The target is 50S ribosomal protein L23 from the PVC group: MKDDVDRQYTLRVDVRANKHQIRQAVEELFPKVKVASVNTSRMNGKTKRARTRVAGRTSDWKKAVITLKEGEIELL

The starting antibody Fv, numbered sequentially along each chain, is: VH: QVQLQESGPGLVKPSQTLSLTCSFSGFKLQYFFNPIGWIRQPSGKGLEWLAYILPHGYTAYNPSLKSRLTISKDTSKNQVSLKITSVTAADTAVYFCARTKNLQFAYWGQGTLVTVSS VL: DIQMTQSTSSLSASVGDRVTITCRASQRISEIFAWYQQKPGKAVKLLIYYVSYLESGVPSRFSGSGSGTDYTLTISSLQQEDFATYFCQQFSKGRYTFGQGTKLEIK

Predicted starting complex, target first:
């Protein structure tokens, strides 16, 4: 049984997604869920530290903190 | 560079179980809205979504097929697998795996043909 | 379940033409809607996502629009490499549905 006070979820999403799109994605993916708020932060891609001589870089992404008013997202 | 490659049996007899594996590289199955899914295409026909799996193990299935489908992942091997039980000739198709970005299928494998025949 | 209908299965056009491909949903759908291009022997390619956003590397002659139940893909000046089959796709209530496809052929 999950604790209702754990109604916040932190997700990694595409940087081009806005708060409206993120809310839609959550509610379409989990139809019994209703989102109360979405808070976002843009996160810069990291330069990978390579064991080889070739440096690589991860893509930029967006951190989304989702607060629910109904339902829950089952996370393993 | 994101890559996905399907592997499968090529030929399967009716009533048997079809098993497919998607091997991927250039990413990890770790971002919430970036599930990997399976889509099939019978010869000369359209695309049919079969299933997807999220990084934390949530699965979803096409309801017309869901009693016969099982999708699973092996994170240590960078693999996602699909099983289809009790196959018939209607299951003959090219099978694609694809990775999503924000739930849209942005990266596709080349597909693998599976023929169901006696 | 939501059905996506591309009423035209095959469309003939010439290089330089403006081409519009339509897709209709059986009910209102979310903005999680995309267009895909498929050529024989090649991987399927995402063109447009979230109704109207252009995927990276896709030429600007492609555009998408629509809302509710009616959606369109437009190619403003058709090029030789654009002859392919085009599929629409929706995502609502945890499920994907594709349109049946529109094959764009040389006139």
């Amino acid at each position: 049984m999950k604790d209702d006070v754990d109604r916040q979820y932190t997700l990694r999403v595409d940087v081009r997604a806005n708060k409206h799109q993120i809310r839609q994605a959550v509610e379409e993916l989990f139809p019994k869920v209703k989102v109360a708020s979405v808070n976002t932060s843009r996160m810069n891609g990291k330069t990978k530290r390579a064991r080889t001589r070739v440096a690589g870089r991860t893509s930029d992404w967006k951190k989304a903190v989702i607060t629910l008013k109904e339902g829950e997202i089952e996370l393993l | 560079q994101v890559q996905l490659q399907e592997s499968g049996p090529g030929l399967v007899k009716p009533s048997q179980t079809l098993s497919l594996t998607c091997s991927f590289s250039g990413f990890k199955l770790q971002y919430f809205f970036n599930p990997i899914g399976w889509i099939r295409q019978p010869s000369g026909k359209g695309l049919e979504w079969l299933a997807y799996i999220l990084p934390h193990g949530y699965t979803a299935y096409n309801p017309s097929l869901k009693s016969r489908l099982t999708i699973s992942k092996d994170t240590s091997k960078n693999q996602v697998s699909l099983k289809i039980t009790s196959v018939t000739a209607a299951d003959t198709a090219v099978y694609f795996c694809a990775r999503t970005k924000n739930l849209q299928f942005a990266y596709w494998g080349q597909g693998t043909l599976v023929t169901v025949s006696s | 379940d939501i059905q996506m209908t591309q009423s035209t299965s095959s469309l003939s056009a010439s290089v330089g033409d403006r081409v519009t491909i339509t897709c209709r949903a059986s009910q209102r759908i979310s903005e999680i809607f995309a267009w895909y291009q498929q050529k024989p022997g090649k991987a399927v390619k995402l063109l447009i996502y979230y109704v109207s956003y252009l995927e990276s590397g896709v030429p600007s002659r492609f555009s998408g629009s629509g809302s509710g139940t009616d959606y369109t893909l437009t190619i403003s000046s058709l090029q030789q490499e654009d002859f392919a089959t085009y599929f629409c796709q929706q995502f609502s209530k945890g499920r994907y549905t594709f349109g049946q496809g529109t094959k764009l052929e040389i006139k």

All structures and outcomes here are computational predictions, assessed at the binding interface rather than measured.

The first trial makes VL Ile32His and VL Phe91Leu, and scoring places the pair below the starting design, our initial baseline. Ile32 packs against target Gln24 and Glu28, and Phe91 against target Glu28 and Leu29. The variant cannot be placed reliably, perhaps because a polar ring and a smaller hydrophobe cover this helix less well.

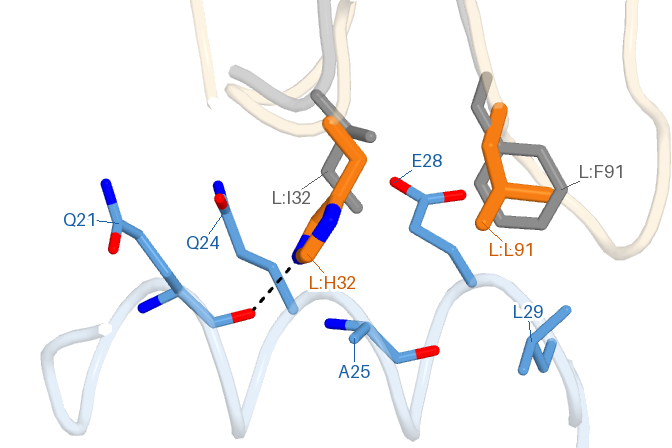
VL Ile32His and Phe91Leu near target Gln24, Glu28 and Leu29, with old side chains gray, new ones orange and target residues blue. Each close-up shows one of several predicted models, with close polar atoms joined by dashes; a bond that most other predictions lack is treated as absent in the text.

With VL Ser30Tyr, Tyr49Glu and Tyr50Thr, the binder is predicted to hold the target far less firmly. In the baseline, Ser30 meets target Glu28 and Tyr50 lies against target Gln21, while Tyr49 has no steady contact. No dependable pose emerges, and losing the Tyr50 ring is only one possible cause.

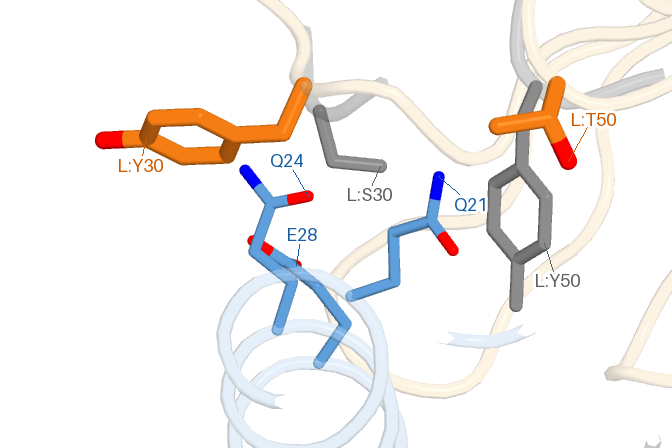
VL Ser30Tyr and Tyr50Thr overlaid on the baseline pose, with target Gln21, Gln24 and Glu28.

Where VH Tyr58Trp, VL Glu55Ala and VL Gly94Asp are made, predicted affinity is roughly preserved. Trp58 keeps the contact with target Phe30 and adds Glu74. VL Asp94 retains the backbone hydrogen bond to target Glu28 and reaches Leu29 and Pro31, while VL position 55 stays unengaged. The extra contacts bring no clear benefit, so the baseline stands.

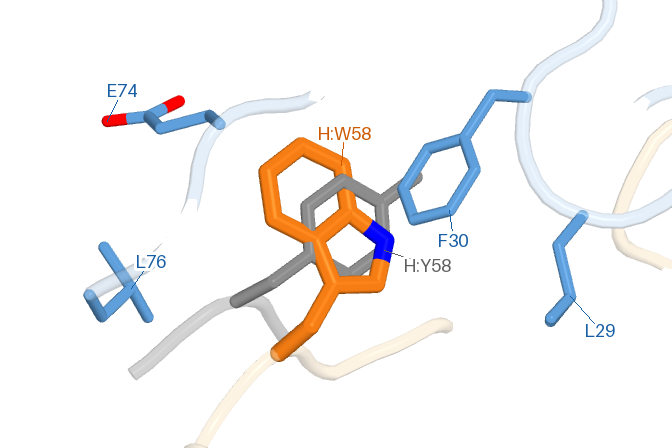
VH Tyr58Trp beside target Leu29, Phe30, Glu74 and Leu76.

Scoring of VH Leu54Asn, VH Asn102His and VL Tyr49Lys places the next trial far below the baseline. Leu54 only grazes target Leu29, Asn102 brushes target Asp14 and Ala17, and Tyr49 has no steady partner. Such light contacts hardly explain why the pose becomes uncertain, though a lysine near target Arg16 could be repelled.

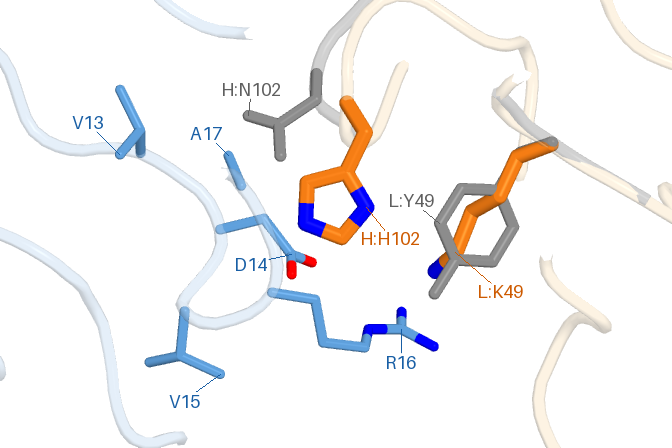
VH Asn102His and VL Tyr49Lys overlaid on the baseline pose, with target Asp14, Arg16 and Ala17.

With VL Tyr50Lys and Ser92Glu, the modelled grip is much weaker. The tyrosine ring against target Gln21 is gone, and a carboxylate replaces a serine that skims target Glu28. Lost packing and charge repulsion are both plausible, but there is no trustworthy pose to check.

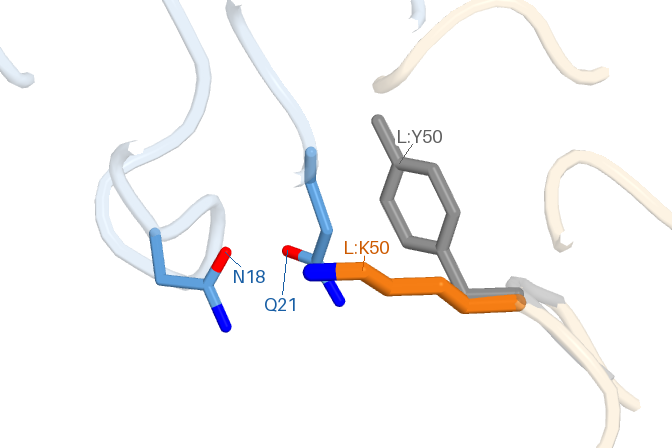
VL Tyr50Lys overlaid on the baseline pose, with target Asn18 and Gln21.

When VH Gly57Trp joins VL Glu31Thr and Ile32Asn, predicted affinity falls steeply. Gly57 sits just within reach of target Leu76, where an indole may not fit. VL Glu31 hydrogen-bonds to target His20 and, like VL Ile32, rests against target Gln24. Both patches are altered at once, and the variant finds no convincing placement.

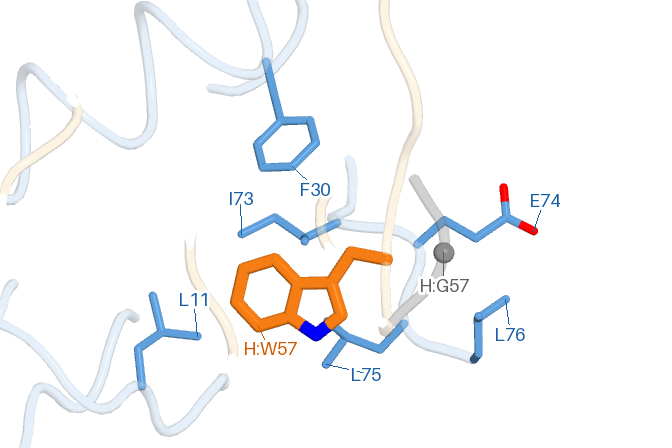
VH Gly57Trp overlaid on the baseline pose, with target Phe30, Leu75 and Leu76.

VH Phe32Val with VL Glu55Gln scores below the baseline. Phe32 nestles among target Leu11, Phe30 and Leu75, whereas Glu55 has no steady contact. The new pose is uncertain, but valine is probably too short to span that hydrophobic cluster.

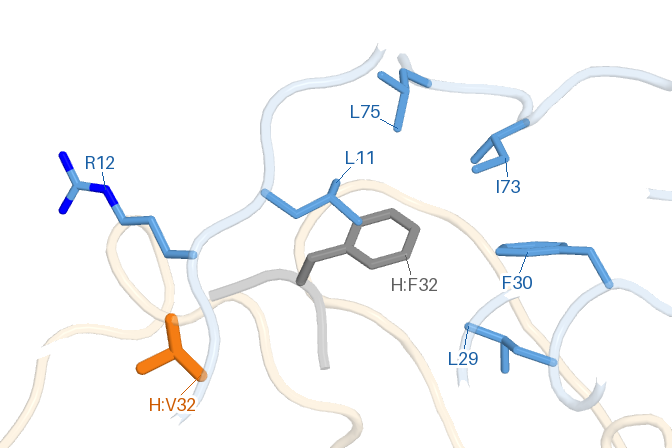
VH Phe32Val overlaid on the baseline pose, with target Leu11, Phe30 and Leu75.

With VH Lys28Ser and VL Lys93Asn, the binder is predicted to hold more firmly, and both changes enter the baseline. VH position 28 has no steady contact before or after. VL Asn93 keeps a hydrogen bond from its backbone to target Glu28 but loses the lysine's backbone-to-backbone bond. The contacts do not explain the gain, though shedding positive charge near that glutamate may help.

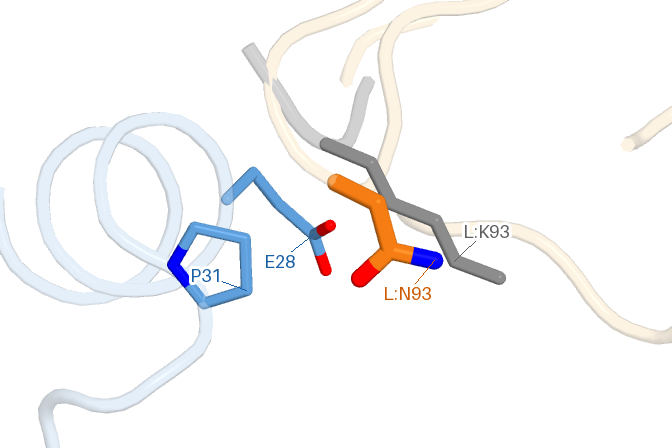
VL Lys93Asn beside target Glu28 and Pro31.

Where VH Phe32Tyr, VH Phe33Arg and VL Ser30Ile are made, computed affinity drops sharply. In the baseline, Phe32 occupies its hydrophobic cluster, Ser30 meets target Glu28, and Phe33 sits among target Leu11, Val13, Ile22, Ala25, Val26 and Leu29. The variant has no reliable pose. Burying arginine in that nonpolar pocket is the likeliest problem, although the trial does not isolate it.

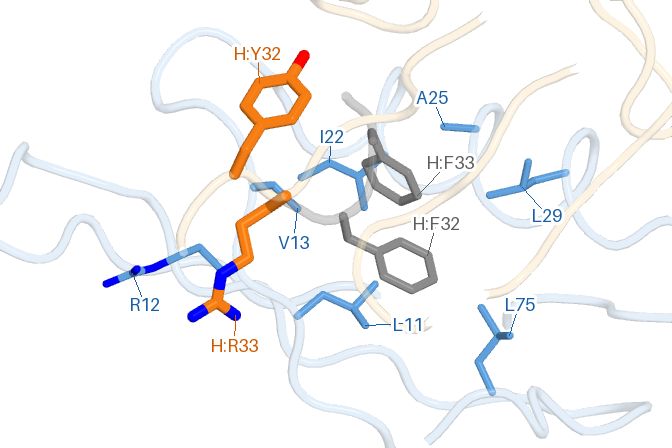
VH Phe33Arg and Phe32Tyr overlaid on the baseline pose, with target Leu11, Val13, Ile22, Ala25, Leu29 and Leu75.

Scoring puts VH Tyr58Leu, VH Leu103Phe and VL Glu31Phe far below the baseline. Tyr58 leans on target Phe30, Leu103 on target Ala25, and Glu31 bonds to target His20. With the new pose unresolved, crowding at Ala25 and the loss of a polar partner for His20 remain conjectures.

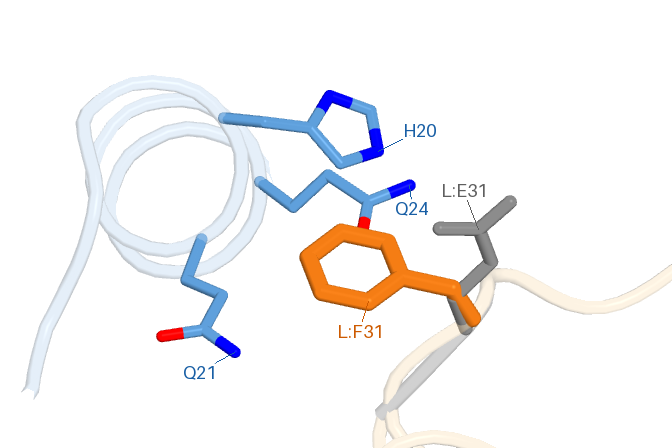
VL Glu31Phe overlaid on the baseline pose, with target His20, Gln21 and Gln24.

With VH Lys101Glu and VL Phe91His, the binder is expected to hold less firmly. Lys101 lies near the like-charged target Arg16, yet the glutamate settles against target Arg12 instead. His91 keeps target Leu29 but lets go of Glu28. The pose shifts, taking VH Tyr31 off target Val13 and Asp14, and VH Phe33 off target Ile22. These losses may outweigh any relief of repulsion.

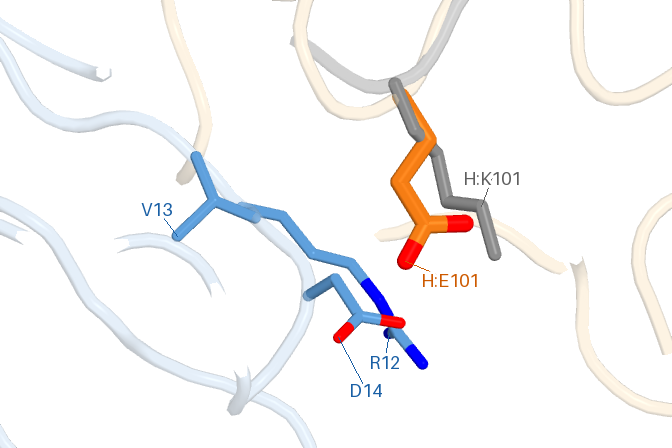
VH Lys101Glu near target Arg12, Val13 and Asp14, with the old binder overlaid on the new pose.

Where VH Lys101Tyr, VL Tyr49Trp and VL Ser92Tyr are made, predicted affinity declines. Tyr101 packs against target Asp14 and Arg16, while Trp49 and Tyr92 firm up glancing contacts with target Arg16 and Glu28, respectively. VL Glu55 even gains a salt bridge to Arg16, although VH Tyr31 loses target Asp14. The contacts, mostly gains, do not account for the result.

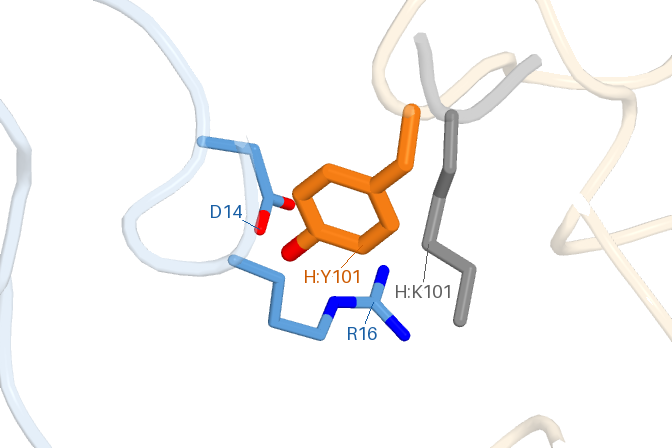
VH Lys101Tyr beside target Asp14 and Arg16.

A trial of VH Gln30Tyr, VH Gly57Trp and VL Glu31Asn scores far below the baseline. Gln30 only brushes target Arg12, Gly57 now has no steady contact, and Glu31 engages target His20 and Gln24. As in the earlier Gly57Trp trial, no credible pose appears. That casts suspicion on the tryptophan, but both trials also remove the charge at VL position 31.

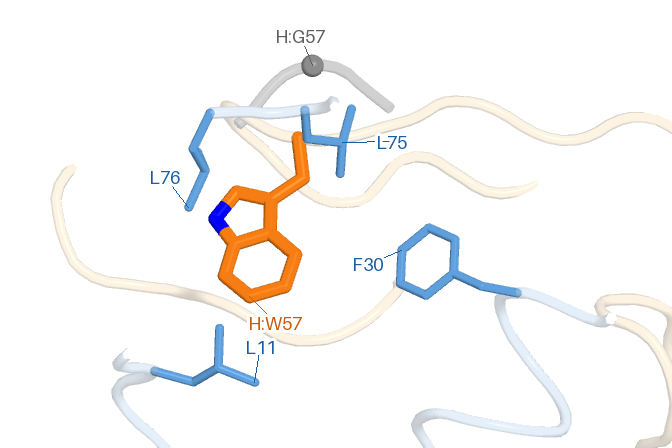
VH Gly57Trp overlaid on the baseline pose, with target Leu11, Phe30, Leu75 and Leu76.

With VH Asn102Leu, VL Glu31Asp and VL Ser92Thr, the predicted hold is firmer, and all three are carried forward. Leu102 packs against target Ala17 and Gln21, which asparagine only grazes, so added nonpolar surface may be responsible. VH His56 also regains its starting contact with target Leu75, and VL Thr92 skims target Glu28 much as serine does. The shorter VL Asp31 gives up the hydrogen bond to target His20 and loosens on Gln24, so that bond appears dispensable.

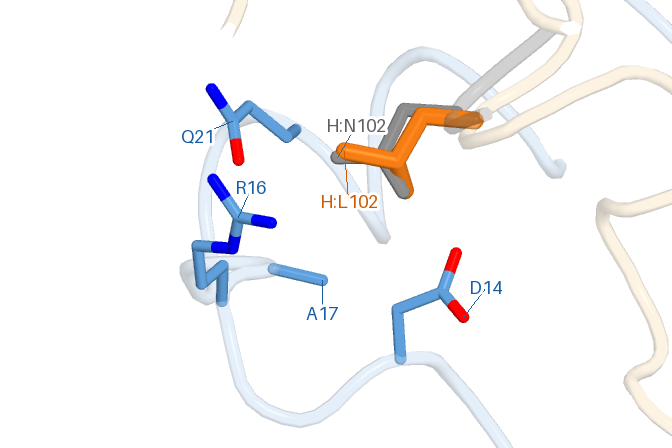
VH Asn102Leu beside target Asp14, Arg16, Ala17 and Gln21.

Where VH Pro35Ala, Tyr58Lys and Lys101Asn are made, predicted affinity climbs, and these join the baseline. Asn101 removes the like charge beside target Arg16 while making only light contact. Lys58 keeps target Phe30 and trades Glu74 and Leu75 for Leu29, presumably using its aliphatic stem. Position 35 has no steady contact either way. Elsewhere, VH Tyr31 gains a hydrogen bond to the backbone of target Asp60, and VL Tyr53 one to target Asn18, while VH Gln30, Phe33 and Leu103 lose target Arg12, Ile22 and Leu29, respectively. Charge relief may contribute, but the other two trials that replace Lys101 score lower, so it guarantees nothing.

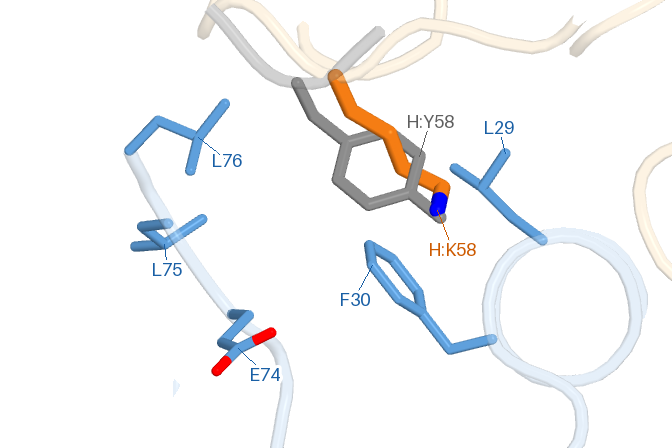
VH Tyr58Lys beside target Leu29, Phe30, Glu74 and Leu75.

This last design is the best overall, predicted to bind far better than the start and with a confidently modelled interface: VH: QVQLQESGPGLVKPSQTLSLTCSFSGFSLQYFFNAIGWIRQPSGKGLEWLAYILPHGKTAYNPSLKSRLTISKDTSKNQVSLKITSVTAADTAVYFCARTNLLQFAYWGQGTLVTVSS VL: DIQMTQSTSSLSASVGDRVTITCRASQRISDIFAWYQQKPGKAVKLLIYYVSYLESGVPSRFSGSGSGTDYTLTISSLQQEDFATYFCQQFTNGRYTFGQGTKLEIK

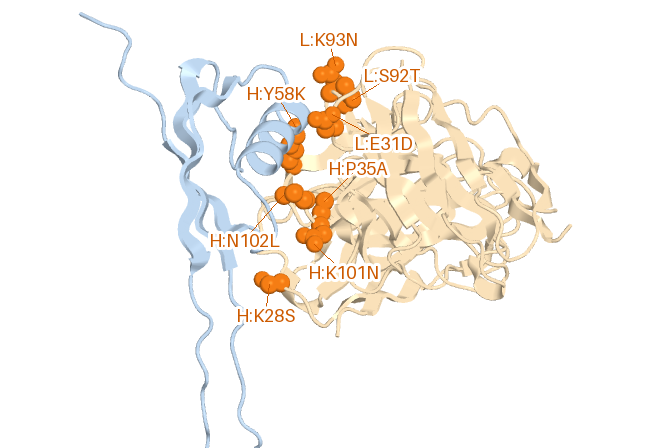
The final complex, with the target pale blue, the binder pale orange and side chains that differ from the start as orange spheres.

The predictions favor a binder built around VH Phe32 and Phe33, whose rings cover the hydrophobic surface formed by target Leu11, Val13, Ala25, Val26, Leu29, Phe30 and Leu75. Beside them, VH Tyr31 supplies both aromatic packing, along target Arg12 to Asp14 and Trp61, and a hydrogen bond. VH Tyr52, Leu54, Leu102 and Leu103 extend the nonpolar cover, while VH position 58 accepts tyrosine, tryptophan or lysine.

Along the target helix, the favored designs keep hydrophobic VL Ile32 and Phe91, aromatic VL Tyr50 against target Gln21, and backbone hydrogen bonds from VL positions 93 and 94 to target Glu28. The best also has an acidic residue at VL position 31 and a small neutral one at VH position 101.

The predictions disfavor shrinking or charging the central phenylalanines, putting tryptophan at VH position 57, and placing like charges near target Arg16 or Glu28. Nor do they reward bulk simply for adding contacts. Because every trial combines changes, each preference at a single position remains an inference.